Reshaping a nanobody against a plasmid stabilization protein

Our starting design is a nanobody that sits against a largely helical face of a plasmid stabilization protein from Pseudomonadota.

The target: MARIELAPEVFDDFDRFFDHIAQHDPGAAPERIGEILEAFKILTHSPLIGRPVQGGKRELVIGRATRGYVALYHYLAAIDTVFVLAVRSQREADFKRLP

The starting nanobody: EVQLVESGGGLVQPGGSLRLSCAASGFTFSDYNMYWVRQAPGKGLEWVATIYKSGDEKYYVDSVKGRFTISRDNAKKSLYLQMNSLRAEDTAVYYCARRFWAVLDGFTLGISFAYRGQGTLVTVSS

Computed backbone of the complex, before any changes:
């Protein structure tokens, strides 16, 4: 099964999501970030499930509607590893940075 | 060695104001988002406010919006919390903090404010 590695910058994305949620529901914020991580488990079995995008990268849609997230990732088959590069909420127009 | 030293707490009446300060050392302060958290007697830690490293984005828990203002001075490696219109429920030890994310076994998320100072006590009482 593929390994999952998070780019250090993904933790800046988690900070942004936490702060957005915690303004109104501080207790829910850790749970929501945990759900994003849990959703990455599908990539251990199906690393190519995400929608292909530019630069050999893929997008994984997590959750639904306005409460969902999109993870940008790259799968390196040679080492059987998924690198999660960025996460955005579906309310955001684009990723805060492009790797 | 990361060090954060809070000051400026005290006893104030309801409706009063205080300004908290935090002196940071042992890390590149300008590279980190900074946080105020508080702990009321017998309660757990509560996130209060965030300021991003650029100083341009600020977030507050709803119970303090409009009353508290977070700010930073990256040149002085200092974080501030201006607290106005204080209420009894604001009574707590206030901590300046960096947030630390821990991921165990690739999938278990832990959130920690392990990088925080000793705190400064704010008491709001008649």
């Amino acid at each position: 099964m593929a390994r999952i590695e998070l780019a250090p910058e993904v933790f800046d994305d988690f900070d942004r999501f936490f702060d957005h949620i915690a303004q109104h529901d501080p207790g829910a914020a850790p749970e929501r970030i945990g759900e994003i991580l849990e959703a990455f488990k599908i990539l251990t079995h199906s690393p190519l499930i995400g929608r292909p995008v530019q630069g050999g990268k893929r997008e994984l849609v997590i959750g639904r509607a306005t409460r969902g997230y999109v993870a940008l990732y790259h799968y390196l088959a040679a080492i059987d590893t998924v690198f999660v590069l960025a996460v955005r909420s579906q309310r955001e127009a684009d990723f805060k940075r492009l790797p | 060695e990361v060090q954060l030293v809070e000051s400026g707490g005290g006893l104030v009446q309801p409706g009063g104001s205080l300004r908290l300060s935090c002196a940071a050392s042992g890390f590149t302060f300008s590279d980190y988002n900074m946080y105020w958290v508080r702990q009321a007697p017998g309660k757990g830690l509560e996130w209060v406010a965030t300021i991003y490293k650029s100083g341009d984005e600020k977030y507050y828990v709803d119970s303090v919006k409009g009353r508290f203002t977070i700010s930073r001075d990256n040149a002085k490696k200092s974080l501030y919390l201006q607290m106005n219109s204080l209420r009894a429920e604001d009574t707590a030890v206030y901590y300046c903090a960096r947030r630390f994310w821990a991921v165990l076994d690739g999938f278990t998320l832990g959130i920690s404010f392990a990088y925080r100072g000793q705190g400064t006590l704010v008491t709001v009482s008649s």

Numbering runs sequentially along each chain, not by an antibody scheme. The binder's Y35, T50, Y52 and R99 gather around the target's acidic D15 and D19. Hydrophobic side chains of the CDR3 loop cover target F11, F14, F18, I33 and L37, while the framework meets target A22, Q23 and H24. All structures and effects on binding here come from a predictive model, not from experiments.

What happens if Y52F removes a hydroxyl from CDR2? Computed binding goes up, and this becomes the reference, the design that further substitutions build on and are compared with. Tyrosine hydrogen-bonds to target D19 and the R16 backbone, whereas phenylalanine rests against D15 and R16. Binder N33 and K53 also gain polar contacts with target D12, so the loop may settle better without the hydroxyl.

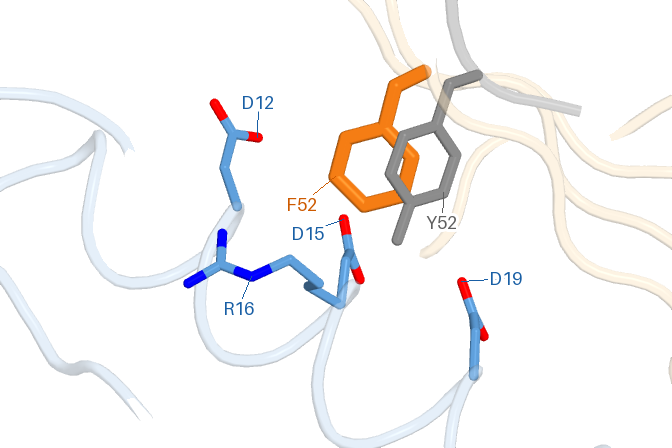
Y52F is shown near target D12, D15, R16 and D19, with the old side chain gray, the new orange and the target blue. These views use one predicted model apiece and draw its polar contacts as dashes; the text goes by what most predictions agree on, which may be fewer bonds.

What do L109I, G110K and I111P do together in CDR3? Predicted binding is stronger, and all three join the reference. Position 109 keeps target L37 and trades I33 for F11, position 111 keeps target F18 but leaves P30, and 110 makes no lasting contact either way. Binder E57 gains a salt bridge to target R16. Proline may stiffen the loop, but this round isolates no single cause.

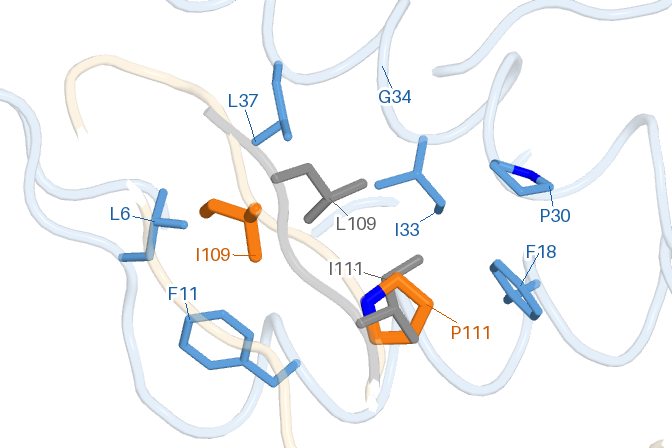
L109I and I111P appear with target F11, F18, P30, I33 and L37.

And R99A, also in CDR3? Computed binding goes down sharply, and the model finds no reliable placement for the nanobody. Arginine forms salt bridges with target D15 and D19 and leans on F18. Alanine has neither the charge nor the reach, which probably explains the loss.

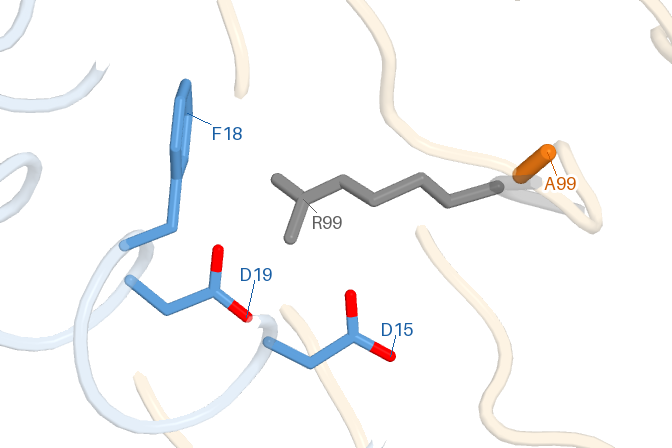
R99A is overlaid on the earlier pose beside target D15, F18 and D19.

How does F52R fare? Predicted binding is weaker. The ring's packing against target D12, D15 and R16 gives way to a salt bridge with D12, but the new charge lies close to target R16. Binder K53 and E57 lose their salt bridges, suggesting that repulsion and competition outweigh the gain.

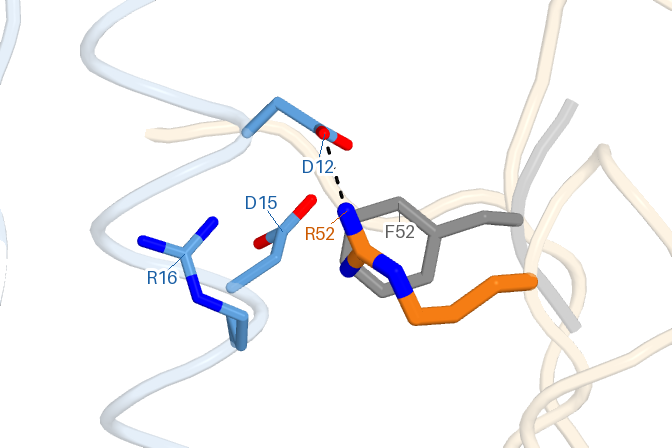
F52R is shown with target D12, D15 and R16.

What comes of V103I in CDR3? Computed binding is essentially unchanged, so the reference keeps valine. Isoleucine reaches target F11, where valine has no lasting contact, but binder I109 shifts from F11 to target F14 and I33. The packing seems merely redistributed.

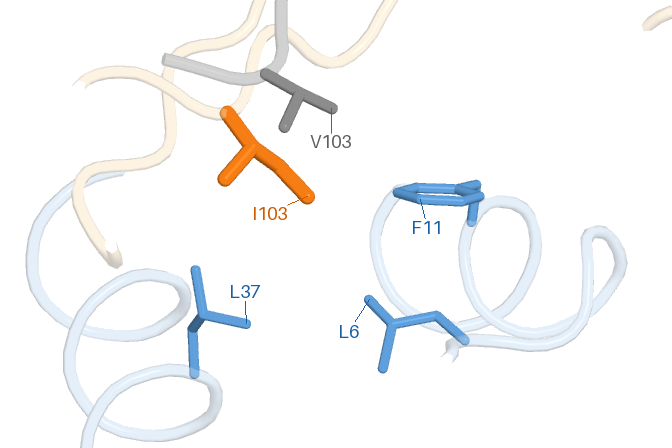
V103I appears with target L6, F11 and L37.

What about a polar side chain, with R99N? It is expected to hurt badly, and no dependable pose emerges. Asparagine can hydrogen-bond, but being short and neutral, it presumably cannot replace arginine's pairing with target D15 and D19.

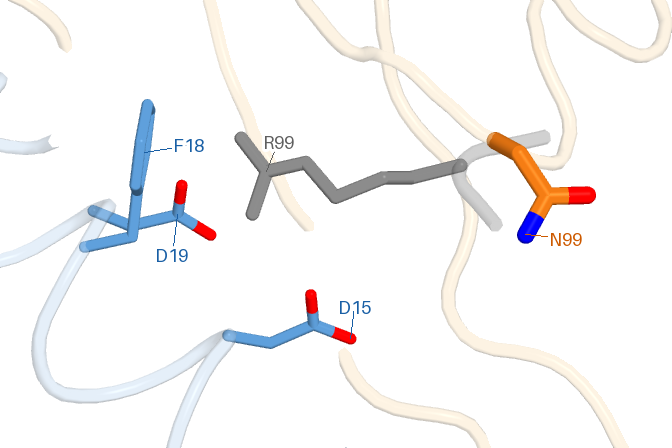
R99N is overlaid on the earlier pose beside target D15, F18 and D19.

Suppose T50K puts a positive charge in CDR2? Predicted binding is far weaker, with no trustworthy pose. Threonine touches and hydrogen-bonds to target D19. Lysine complements that acid in charge, but may be too long for the space.

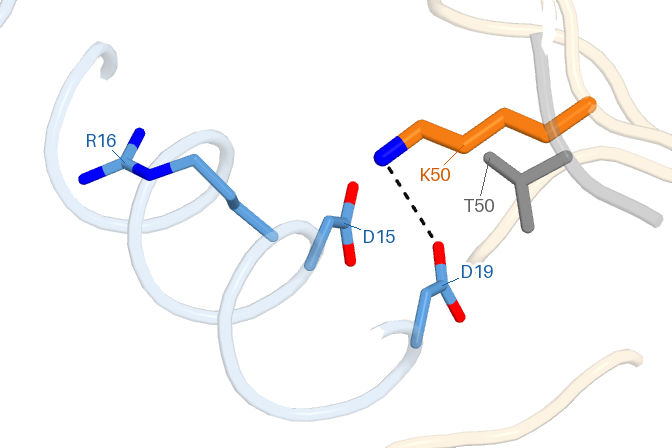
T50K is shown with target D15, R16 and D19.

What if N33K in CDR1 comes with T50Y and F52W? Computed binding falls steeply, and the nanobody's position becomes uncertain. In the reference, N33 hydrogen-bonds to target D12 and D15, with binder T50 and F52 against the same helix. Every replacement is larger, so crowding is plausible, though we cannot say whose.

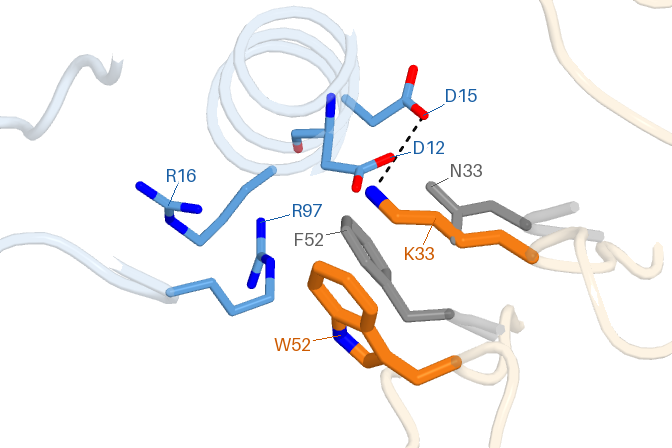
N33K and F52W appear with target D12, D15, R16 and R97.

Where does F107L in CDR3 take us? Predicted binding is stronger, and leucine enters the reference. Phenylalanine lies against target I4, F40, K41 and T44, while leucine keeps just the hydrophobic I4 and F40. It may fit that patch more comfortably, though the contacts alone do not explain the gain.

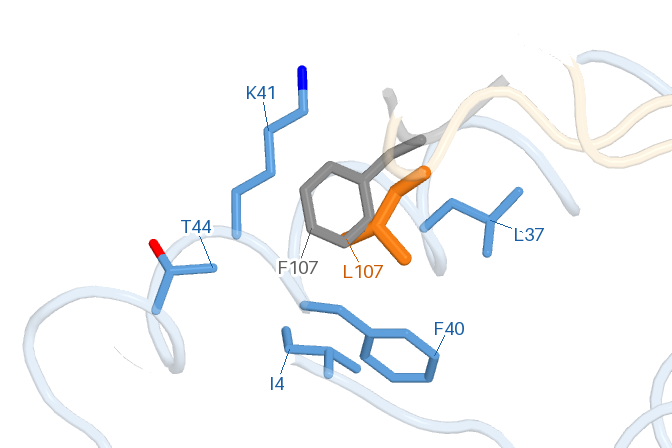
F107L is shown with target I4, F40, K41 and T44.

How do T50G, Y59L and W101Y act together? Computed binding goes down a long way. Glycine gives up target D19, and leucine loses target H20. Tyrosine at 101 holds target F11, F14 and D15 but lacks tryptophan's contact with F18 and I33. Any of these losses could contribute.

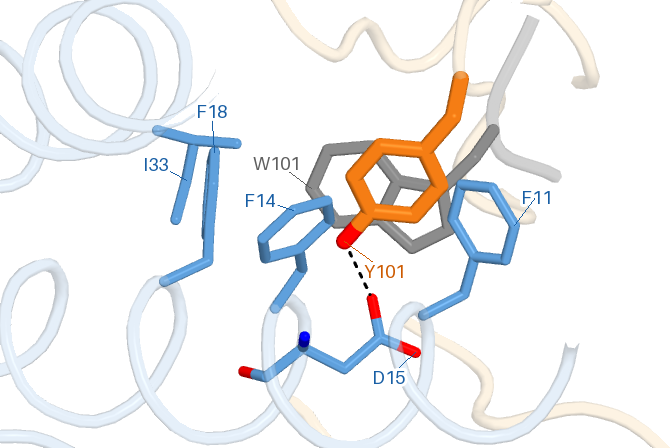
W101Y appears with target F11, F14, D15, F18 and I33.

What does Y59S do alone in CDR2? Predicted binding is much weaker. Tyrosine spans target D19, H20 and Q23, whereas serine reaches only D19. It hydrogen-bonds there, while binder Y35 loses its own bond to that acid. The ring's broad coverage seems to matter more.

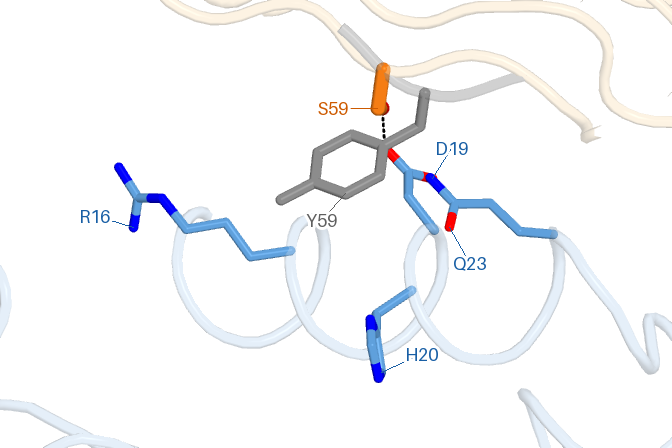
Y59S is shown with target R16, D19, H20 and Q23.

And the combination N33S, Y59F and R99Q? It is expected to hurt greatly, leaving no convincing pose. Serine shortens the partner of target D12 and D15, phenylalanine drops a hydroxyl, and glutamine removes the charge facing target D15 and D19. Earlier rounds make R99Q a suspect without clearing the others.

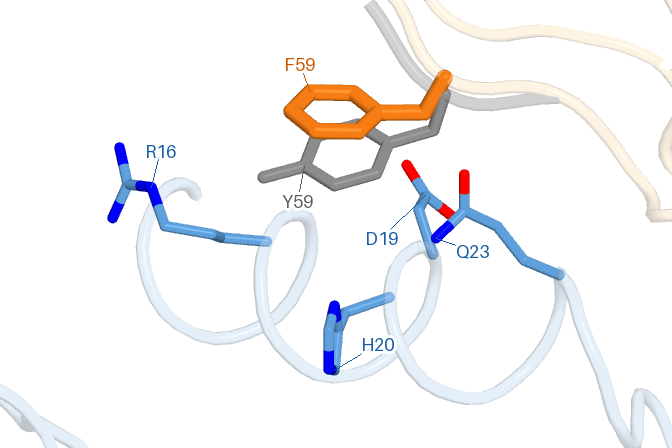
Y59F is overlaid on the earlier pose beside target D19, H20 and Q23.

What follows from E57T, Y59Q and P111V? Computed binding drops heavily, and the model cannot place the binder with confidence. The substitutions remove the charge paired with target R16, the ring across target H20 and Q23, and the proline on target F18. Their effects cannot be separated.

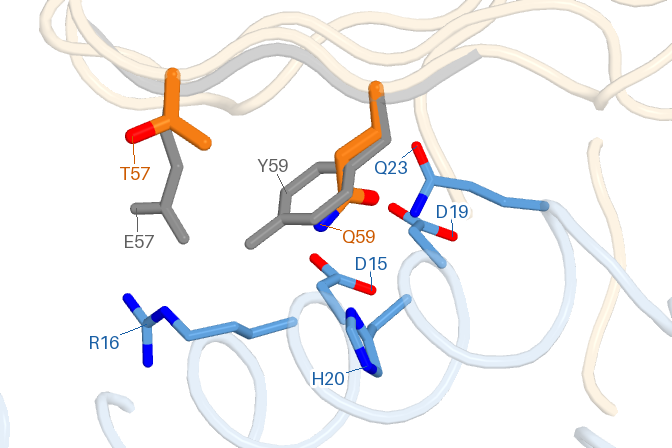
Y59Q and E57T are overlaid on the earlier pose beside target R16, D19, H20 and Q23.

How about Y35H in CDR1, with Y59R and R99Y? Predicted binding is far weaker, again without a reliable pose. Binder Y35 and R99 both engage target D15 and D19 in the reference, so this round probably disturbs that network as well as removing the ring at 59.

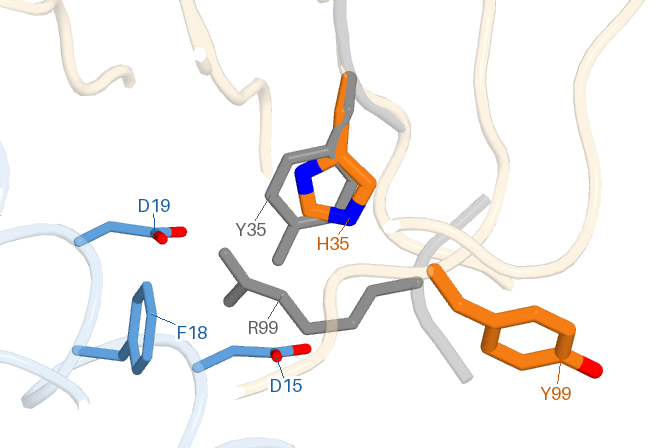
R99Y and Y35H are overlaid on the earlier pose beside target D15, F18 and D19.

What happens with L107D? Computed binding goes down. Aspartate forms a salt bridge with target K41 but abandons I4 and F40. Binder E57 switches from target R16 to K96, and binder Y35 loses its bond to target D19. The new charge pairs apparently do not repay these losses.

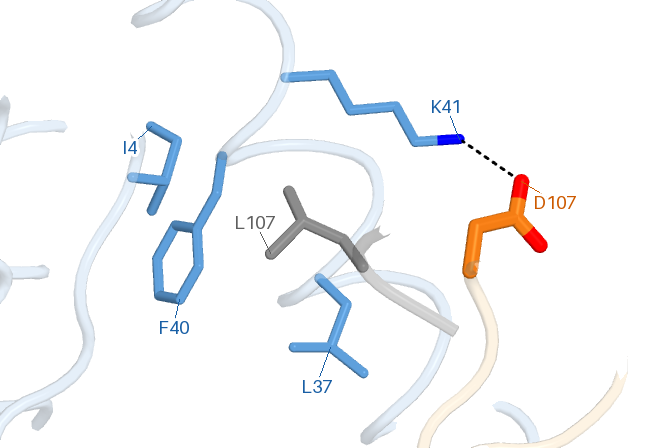
L107D appears with target I4, L37, F40 and K41.

What of a different ring, with Y59H? It is expected to hurt a great deal. Histidine touches target R16 and hydrogen-bonds to D19, but leaves H20 and Q23, and binder Y35 and Y60 lose hydrogen bonds. As with serine, bonding to D19 seems a poor exchange for tyrosine's reach.

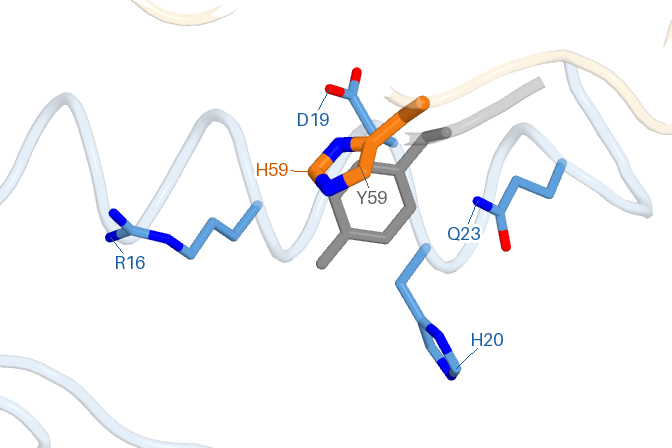
Y59H is shown with target R16, D19, H20 and Q23.

Suppose we combine F52Y, Y59R and L107V? Predicted binding is much weaker. Tyrosine regains its bond to target D19 but leaves D15, arginine touches only target D19, and valine meets target K41 instead of I4 and F40. Binder N33 and Y35 also lose hydrogen bonds, so the cost may be shared.

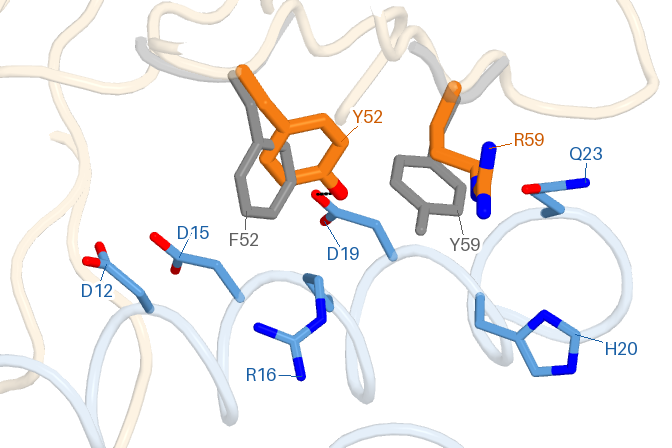
Y59R and F52Y appear with target D15, R16, D19, H20 and Q23.

What does F52H bring? Computed binding goes down steeply. Histidine keeps no stable contact where phenylalanine rests on target D15 and R16. Binder N33 loses its bonds to target D12 and D15, and binder Y35 its bond to D15, suggesting that the nonpolar ring supports its polar neighbours.

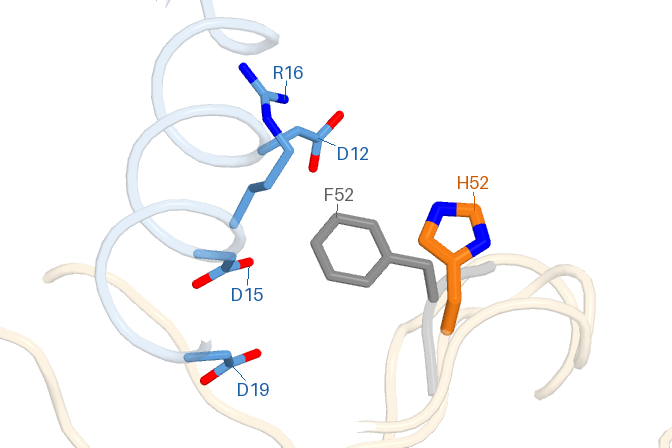
F52H is shown with target D12, D15, R16 and D19.

The best design overall carries Y52F, F107L, L109I, G110K and I111P. Its predicted binding is far stronger than the start's, though the modelled interface is only moderately certain.

Its sequence: EVQLVESGGGLVQPGGSLRLSCAASGFTFSDYNMYWVRQAPGKGLEWVATIFKSGDEKYYVDSVKGRFTISRDNAKKSLYLQMNSLRAEDTAVYYCARRFWAVLDGLTIKPSFAYRGQGTLVTVSS

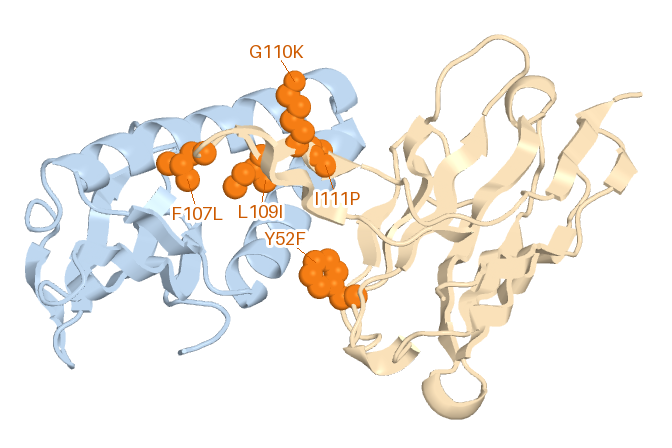
The final complex shows the target in pale blue, the binder in pale orange and the substituted side chains as orange spheres.

So what does this target want? At its acidic D12, D15 and D19, the predictions favor the binder's long, positive R99, accompanied by N33, Y35, a compact T50 and K53. They favor phenylalanine at binder position 52, against target D15 and R16, and tyrosine at 59, reaching target H20 and Q23. On the hydrophobic face, the favored binder lays W101, I109 and P111 over target F11, F14, F18, I33 and L37, though none is tested alone, and sets leucine at 107 against target I4 and F40.

The predictions argue against short, neutral residues at 99, lysine at 50, polar or charged replacements at 52, smaller side chains at 59 and an acid at 107. Here, a new hydrogen bond or salt bridge is not expected to help when it costs established packing.